# An antibody Fv against an HxlR-type helix-turn-helix protein

The starting design is an antibody Fv that sits across two loops and the neighbouring helices of its target, an HTH hxlR-type domain-containing protein from Pseudomonadota.

Target: MPMSDKKAQRPIMALLDILGQRWVLRIIWELRDAPLTFRALRERCDQISPTVLNQRLALLRENGLVELGDAGYQPTQSCKDLGTLLMQLSDWSKSWDRTPEKPD

Starting design: VH: QVQLVQSGAEVKKPGASVKVSCKASGYSSHLGFINWMRQAPGQGLEWMGWILSDGGLTKYADKFQGRVTFTLDTSISTAYMELSRLRSDDTAVYYCARPYQWISGFQYWGQGTLVTVSS VL: DVVMTQSPLSLPVTLGQPASISCRSSQSLLKSDGYNYLHWYLQKPGQSPQLLIYKASNRASGVPDRFSGSGSGTDFTLKISRVEAEDVGVYYCMQNIQYPLTFGQGTKLEIK

This is the structural model for those sequences.
Amino acid sequence: MPMSDKKAQRPIMALLDILGQRWVLRIIWELRDAPLTFRALRERCDQISPTVLNQRLALLRENGLVELGDAGYQPTQSCKDLGTLLMQLSDWSKSWDRTPEKPD
Amino acid sequence: QVQLVQSGAEVKKPGASVKVSCKASGYSSHLGFINWMRQAPGQGLEWMGWILSDGGLTKYADKFQGRVTFTLDTSISTAYMELSRLRSDDTAVYYCARPYQWISGFQYWGQGTLVTVSS
Amino acid sequence: DVVMTQSPLSLPVTLGQPASISCRSSQSLLKSDGYNYLHWYLQKPGQSPQLLIYKASNRASGVPDRFSGSGSGTDFTLKISRVEAEDVGVYYCMQNIQYPLTFGQGTKLEIK
């Protein structure tokens, strides 16, 4: 996790800035079960442009969430822990659901 | 939920080969990271290796290197383990297994395939 | 290869009583990332193994809280606070810090 451009920002806000970048959460999701090559990630991410995917992977690697191993890109253990927390948030959001509720 | 369904029991003679299938189904039916284990009667578990569904990269335990081959047919979400030059001590239940959603360890296991090697 | 040694190999237990299973590895399972790469499985009679505990102390989904894991480095323990009839089977520890992945010999838990 590179901190070179960061002011005294609370860690949760730094994390949310990363996770809020387009495609970041999707990439983490697609890496949930196995390492993926760059090409496989592109295919799973709706043929994301190579430039954007490369930028997002660099961001994730710089922040200690993704690493490149022999079999391709894979989550770090920190990212795996984050993934389980994100699943809890996802489960919570189902009951929160912002779909407009009808009076009746 | 992911479900792994394996092919049925096999009886083989020494020197033959066997090919066990492992079909993924359920919510996310991509194969992911399929590991193969075996368990001889009355004994413990032994890891044989793995295959990655994207790219087909494999890793084999040294004990099985040269006798086992893992393959895929992603169009039907199926992984295969082929063990050649069978010996009587290859009699075992063979399992496929995989991790799930960032969990370390094998969350999902196939039901097992008994392979009996007898003369 | 990392050798995984379980004790006891046979564990008769009275219903409602606690049980404890030890797993020792020939090498440390604690990586520099701070995680122990040690997992516990239960194989009930006639069934496939099922994941109980991952990374030494985390319960898998659906696993009752009477199961707990502890330990670090080379010594790990699985505890069942009160044994129930459905807990019968063979318990295995497994390491995935390095290849080949290896399992302990198994601990057969039986009701007295």

Heavy-chain CDR-H1 and CDR-H2 face target Ala34, Pro35, Leu36, Ala40, Arg44 and Ala71. CDR-H3 meets target Asp33 and reaches between the helices bearing Ile28 and Lys80, while light-chain residues cover target Gln77 and Asp81. Numbering is sequential along each chain. All structures and outcomes here are computed predictions, not measurements. Each trial starts from the best design so far, the parent.

## The heavy chain around target Arg32 to Ala34

Trial 1 makes heavy-chain S28E, at a serine with no steady target contact. The change improves predicted affinity and is carried forward. Glu28 only grazes target Arg32, so the benefit may be loose electrostatic attraction.

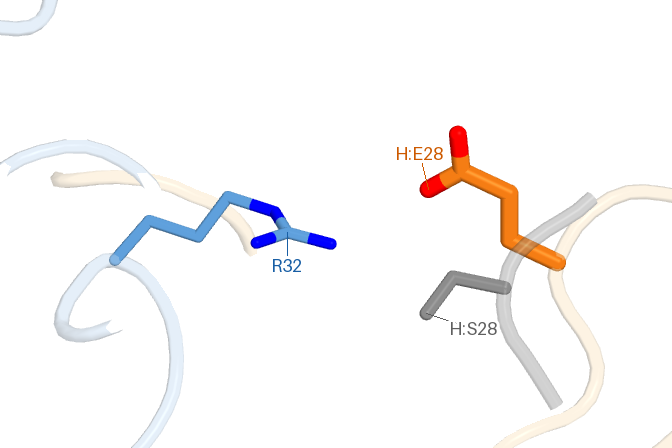
Heavy-chain S28E, with the old side chain gray, the new one orange and target Arg32 blue. The close-ups each come from a single predicted structure, whose polar contacts are dashed; a bond that most other predictions lack is treated as absent in the text.

Trial 2 makes heavy-chain Q101D, where the glutamine's backbone hydrogen-bonds to target Asp33. Predicted affinity turns out far lower. No reliable pose emerges, but a carboxylate beside that target aspartate is plausibly repelled.

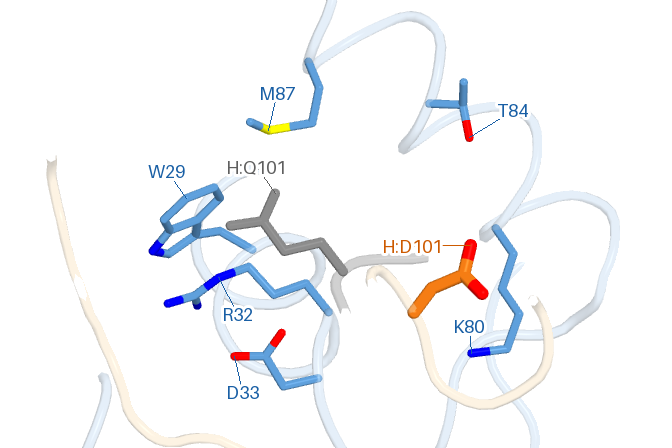
Heavy-chain Q101D with target Trp29, Arg32 and Asp33.

In trial 3, heavy-chain F33R replaces a ring resting on target Ala34. This renders the modelled binder far less sticky. Its placement is uncertain; burying a charge against an alanine is probably costly.

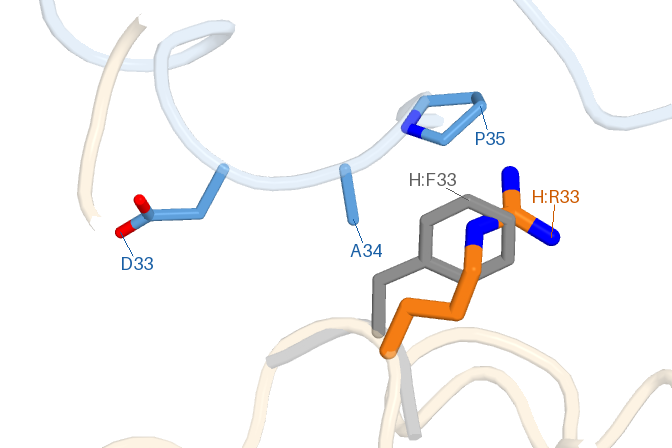
Heavy-chain F33R with target Asp33, Ala34 and Pro35.

## The target helix from Gln77 to Met87

Trial 4 makes light-chain Y35N. The tyrosine lies against target Gln77, Ser78 and Asp81, hydrogen-bonding to the last. The change greatly weakens predicted affinity. Asn35 keeps only Gln77, apparently too short to reach Asp81, and heavy-chain Ser104 and light-chain Tyr37 both lose their hold on target Gln77.

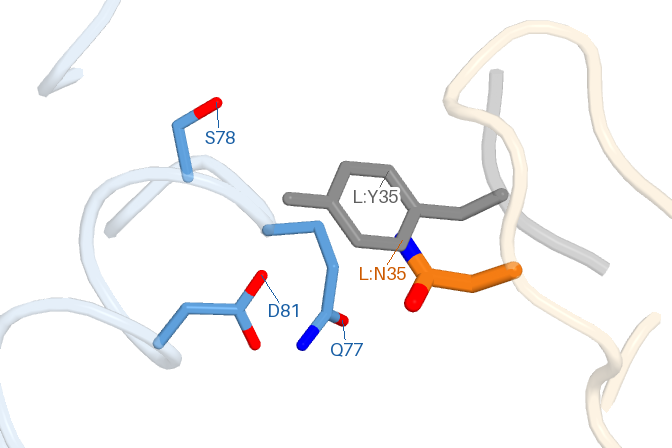
Light-chain Y35N with target Gln77, Ser78 and Asp81.

Trial 5 makes heavy-chain G32D/S104D. The glycine brushes target Ala34, and the serine hydrogen-bonds to target Gln77. Computed affinity comes out higher, and both changes enter the parent. Asp32 now rests against Ala34, while Asp104 keeps the Gln77 bond and adds a salt bridge to target Lys80. Heavy-chain Asp54 also gains a hydrogen bond to target Thr37. The new charge pair is an attractive explanation, but neither change is tested alone.

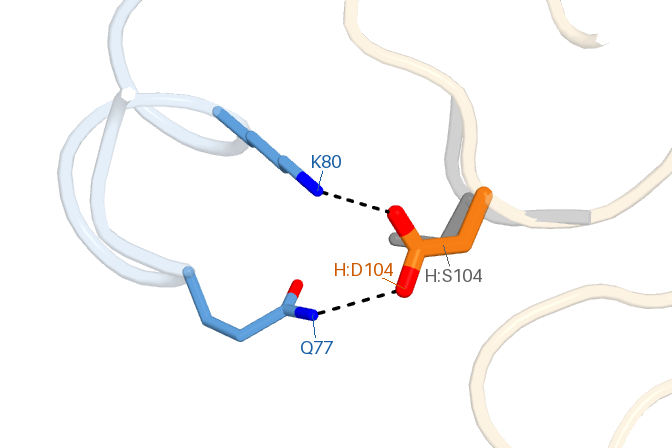
Heavy-chain S104D with target Gln77 and Lys80.

Trial 6 combines heavy-chain W102Y with light-chain K55L. The tryptophan nestles among target Ile28, Trp29, Arg32, Lys80, Gly83 and Met87, with a backbone-to-backbone hydrogen bond to Arg32. The lysine hydrogen-bonds to target Gln77 and forms a salt bridge with Asp81. The pair makes the binder less sticky in the prediction. Tyr102 keeps most of the pocket and bonds to the Ile28 backbone but loses Trp29, while Leu55 merely leans on Gln77. Either the smaller ring or the lost polar bonds could be responsible.

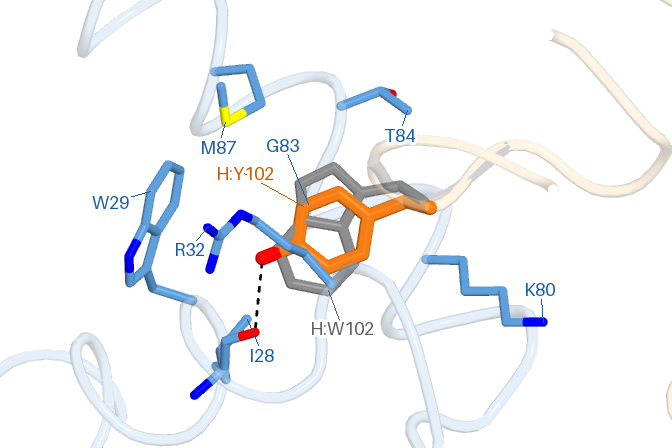
Heavy-chain W102Y with target Ile28, Trp29, Arg32, Lys80 and Met87.

## CDR-H2 and the pocket between helices

Trial 7 joins heavy-chain D54R to light-chain Y54W. The aspartate hydrogen-bonds to both side chain and backbone of target Thr37; the framework tyrosine just reaches target Thr84. Together they sharply weaken predicted affinity, leaving no dependable pose. Arginine cannot accept hydrogen bonds as aspartate does, though the bulkier tryptophan may also contribute.

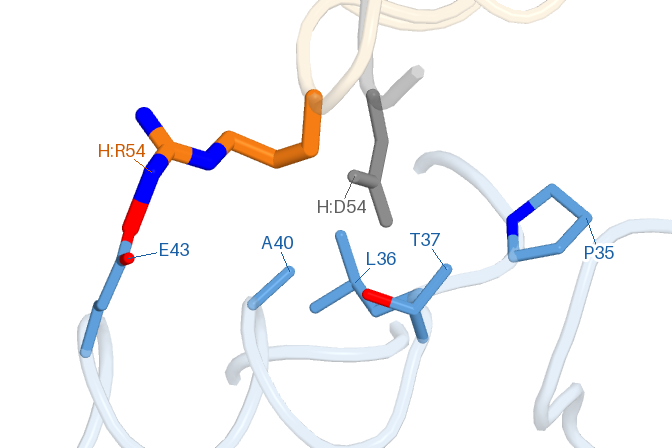
Heavy-chain D54R with target Leu36, Thr37, Ala40 and Glu43.

Trial 8 changes only the pocket-filling tryptophan, with heavy-chain W102I. Expected affinity is far lower, and the complex cannot be placed with confidence. A short, branched side chain presumably cannot span the gap from target Trp29 to Met87, however hydrophobic it is.

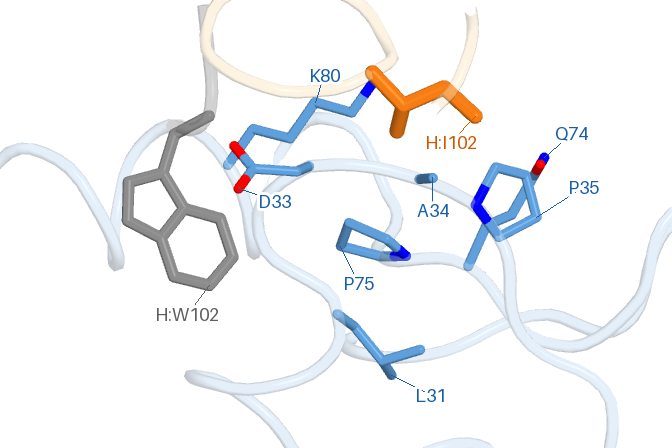
Heavy-chain W102I laid onto the parent's pose, with target Leu31, Pro75 and Lys80.

Trial 9 makes heavy-chain L52W, at a leucine touching target Pro35. The modelled binder becomes much less sticky. Trp52 keeps Pro35 and adds target Ala71, but heavy-chain Phe33 comes off target Ala34, and heavy-chain Asp32 now lies near target Asp33 and Arg44. The indole may crowd neighbouring CDR-H1.

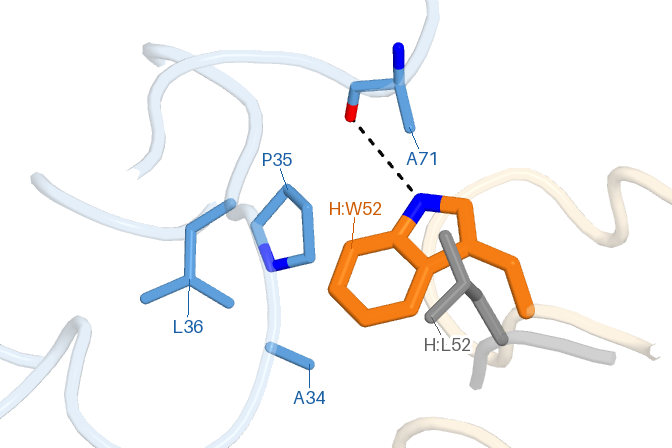
Heavy-chain L52W with target Ala34, Pro35 and Ala71.

## CDR-H3 and CDR-L1

Trial 10 pairs heavy-chain Q101N with light-chain Y35N. In this parent the glutamine lies against target Arg32 as well as bonding to Asp33, and the tyrosine holds target Gln77 and Asp81. The changes greatly weaken computed affinity, with no trustworthy pose. Y35N is already costly alone, so the share due to Q101N is unknown.

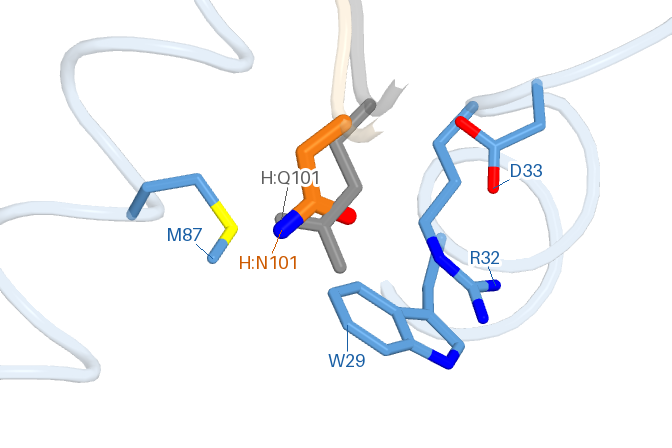
Heavy-chain Q101N with target Trp29, Arg32 and Asp33.

Trial 11 makes heavy-chain Y100H/W102N, replacing a tyrosine that skims target Asp33 and the tryptophan in the pocket. Predicted affinity ends up far lower. There is no settled pose to inspect, but losing the indole's broad surface is the likelier cause, given trial 8.

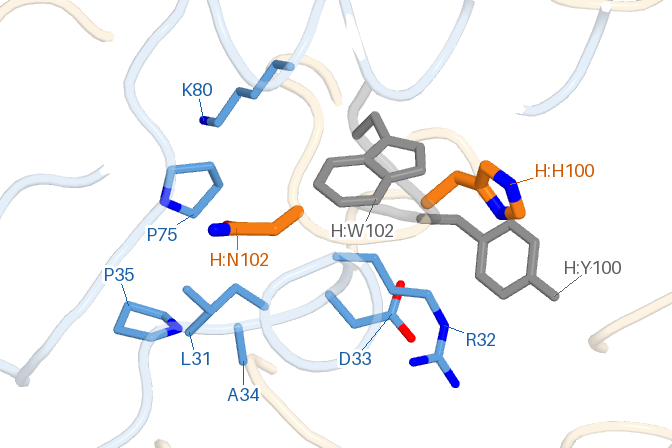
Heavy-chain Y100H/W102N laid onto the parent's pose, with target Arg32, Asp33 and Lys80.

Trial 12 applies heavy-chain Q101D to the current parent, whose glutamine meets target Arg32 and Asp33. The binder is predicted to be far less sticky. The backbone bond to Asp33 survives, but the Arg32 contact goes. Heavy-chain Trp102 loses target Trp29 and its bond to Arg32, and heavy-chain Asp104 loses its bond to target Gln77. This suggests that glutamine helps seat the whole loop.

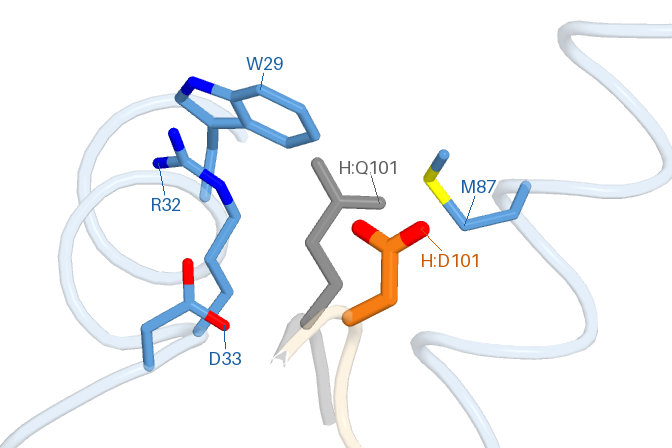
Heavy-chain Q101D with target Trp29, Arg32, Asp33 and Met87.

Trial 13 combines heavy-chain D32G, at the contact with target Ala34, and light-chain Y35N, over target Gln77 and Asp81. This weakens predicted affinity severely. Gly32 hardly reaches Ala34, and Asn35 gives up Asp81. The losses around Gln77 resemble trial 4, so removing the tyrosine may explain much of the drop.

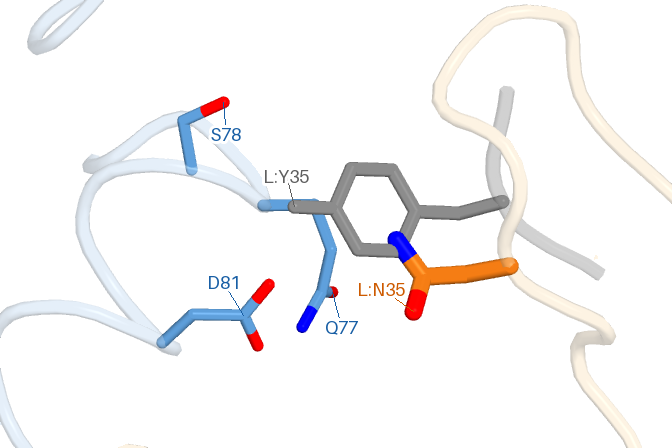
Light-chain Y35N with target Gln77, Ser78 and Asp81.

Trial 14 makes heavy-chain Q101G with light-chain Y35N, at the glutamine beside target Arg32 and the tyrosine bonded to target Asp81. Computed affinity turns out far lower, and the pose is unresolved. Glycine may loosen CDR-H3, but its effect cannot be separated from that of Y35N.

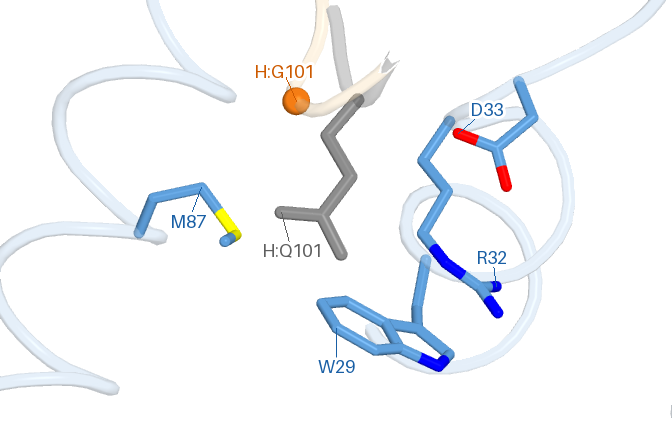
Heavy-chain Q101G with target Trp29, Arg32 and Asp33.

## Nonpolar contacts of the heavy chain

Trial 15 makes heavy-chain F33I/Q107A. The phenylalanine rests on target Ala34, and the glutamine has no lasting target contact. The pair renders the modelled binder stickier and is carried forward. Ile33 keeps Ala34, and Ala107 stays clear of the target. Heavy-chain Asp32 trades Ala34 for a salt bridge with target Arg44, though it also approaches the like-charged target Asp33. A smaller nonpolar residue may let CDR-H1 settle better, but neither change is isolated. The same salt bridge appears in trial 9, so the contacts do not fully explain the gain.

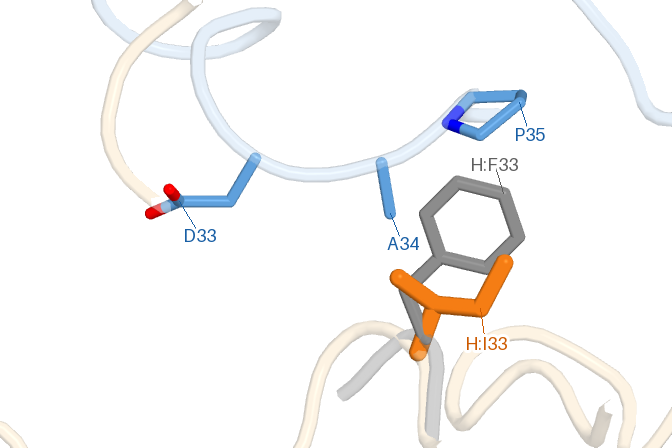
Heavy-chain F33I with target Asp33, Ala34 and Pro35.

Trial 16 makes heavy-chain L52I/W102L. The leucine now only brushes target Ala34, Pro35 and Ala71, while the tryptophan still fills its pocket. The changes greatly weaken expected affinity and give no reliable pose. Leucine probably covers too little of the pocket, although L52I may contribute.

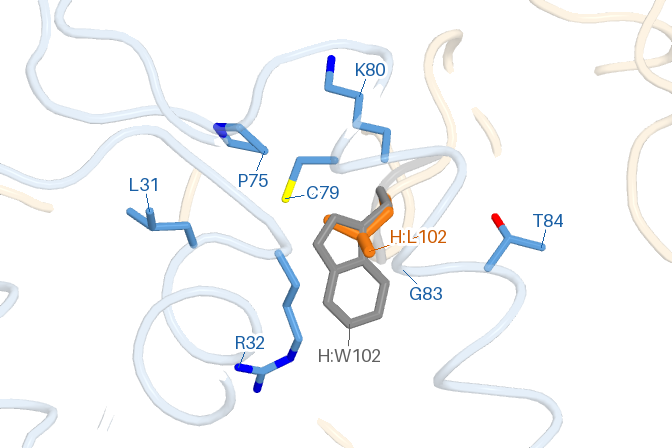
Heavy-chain W102L with target Leu31, Arg32, Lys80 and Gly83.

Trial 17 makes heavy-chain W102Y/D104T, changing the pocket residue and the aspartate that engages target Gln77 and Lys80. Predicted affinity is far lower, with no convincing placement. Tyr102 still occupies the pocket in trial 6, so losing the charge pair as well may be what unseats the loop.

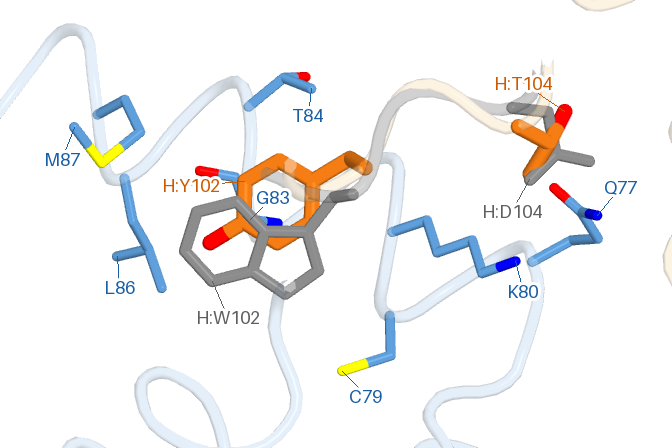
Heavy-chain W102Y/D104T laid onto the parent's pose, with target Gln77, Lys80 and Met87.

## The whole interface

The best design is that of trial 15. It carries heavy-chain S28E/G32D/F33I/S104D/Q107A with the light chain unchanged. Its interface is confidently modelled, and its predicted binding is far better than the start's.

Final design: VH: QVQLVQSGAEVKKPGASVKVSCKASGYESHLDIINWMRQAPGQGLEWMGWILSDGGLTKYADKFQGRVTFTLDTSISTAYMELSRLRSDDTAVYYCARPYQWIDGFAYWGQGTLVTVSS VL: DVVMTQSPLSLPVTLGQPASISCRSSQSLLKSDGYNYLHWYLQKPGQSPQLLIYKASNRASGVPDRFSGSGSGTDFTLKISRVEAEDVGVYYCMQNIQYPLTFGQGTKLEIK

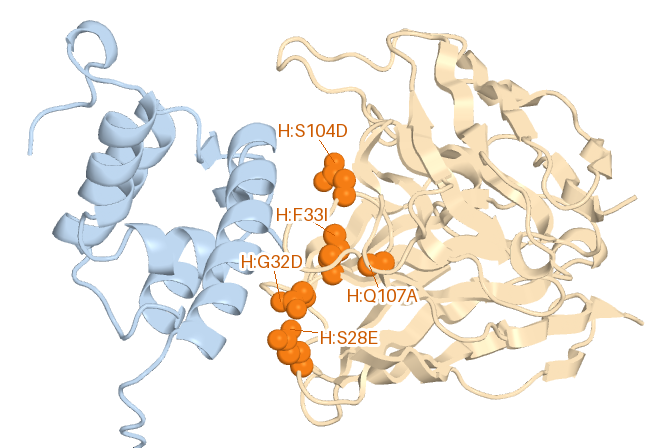
The final complex, with the target pale blue, the binder pale orange and side chains that differ from the start as orange spheres.

Against this target, the predictions favor tryptophan at heavy-chain 102, filling the pocket between the helices, with glutamine at 101 beside it. Along the target's Gln77, Lys80 and Asp81 face, they favor polar partners with suitable reach and charge: light-chain Tyr35 most clearly, and heavy-chain Asp104 and light-chain Lys55 on the evidence of paired changes. Toward the target's loops, they favor acidic residues at heavy-chain 28, 32 and 54, a nonpolar residue at 33 and a modest leucine at 52, though 32 and 54 are never changed alone.

They argue against smaller side chains at heavy-chain 102, aspartate at 101, arginine at 33, tryptophan at 52, and shortening light-chain Tyr35 so that it no longer reaches target Asp81.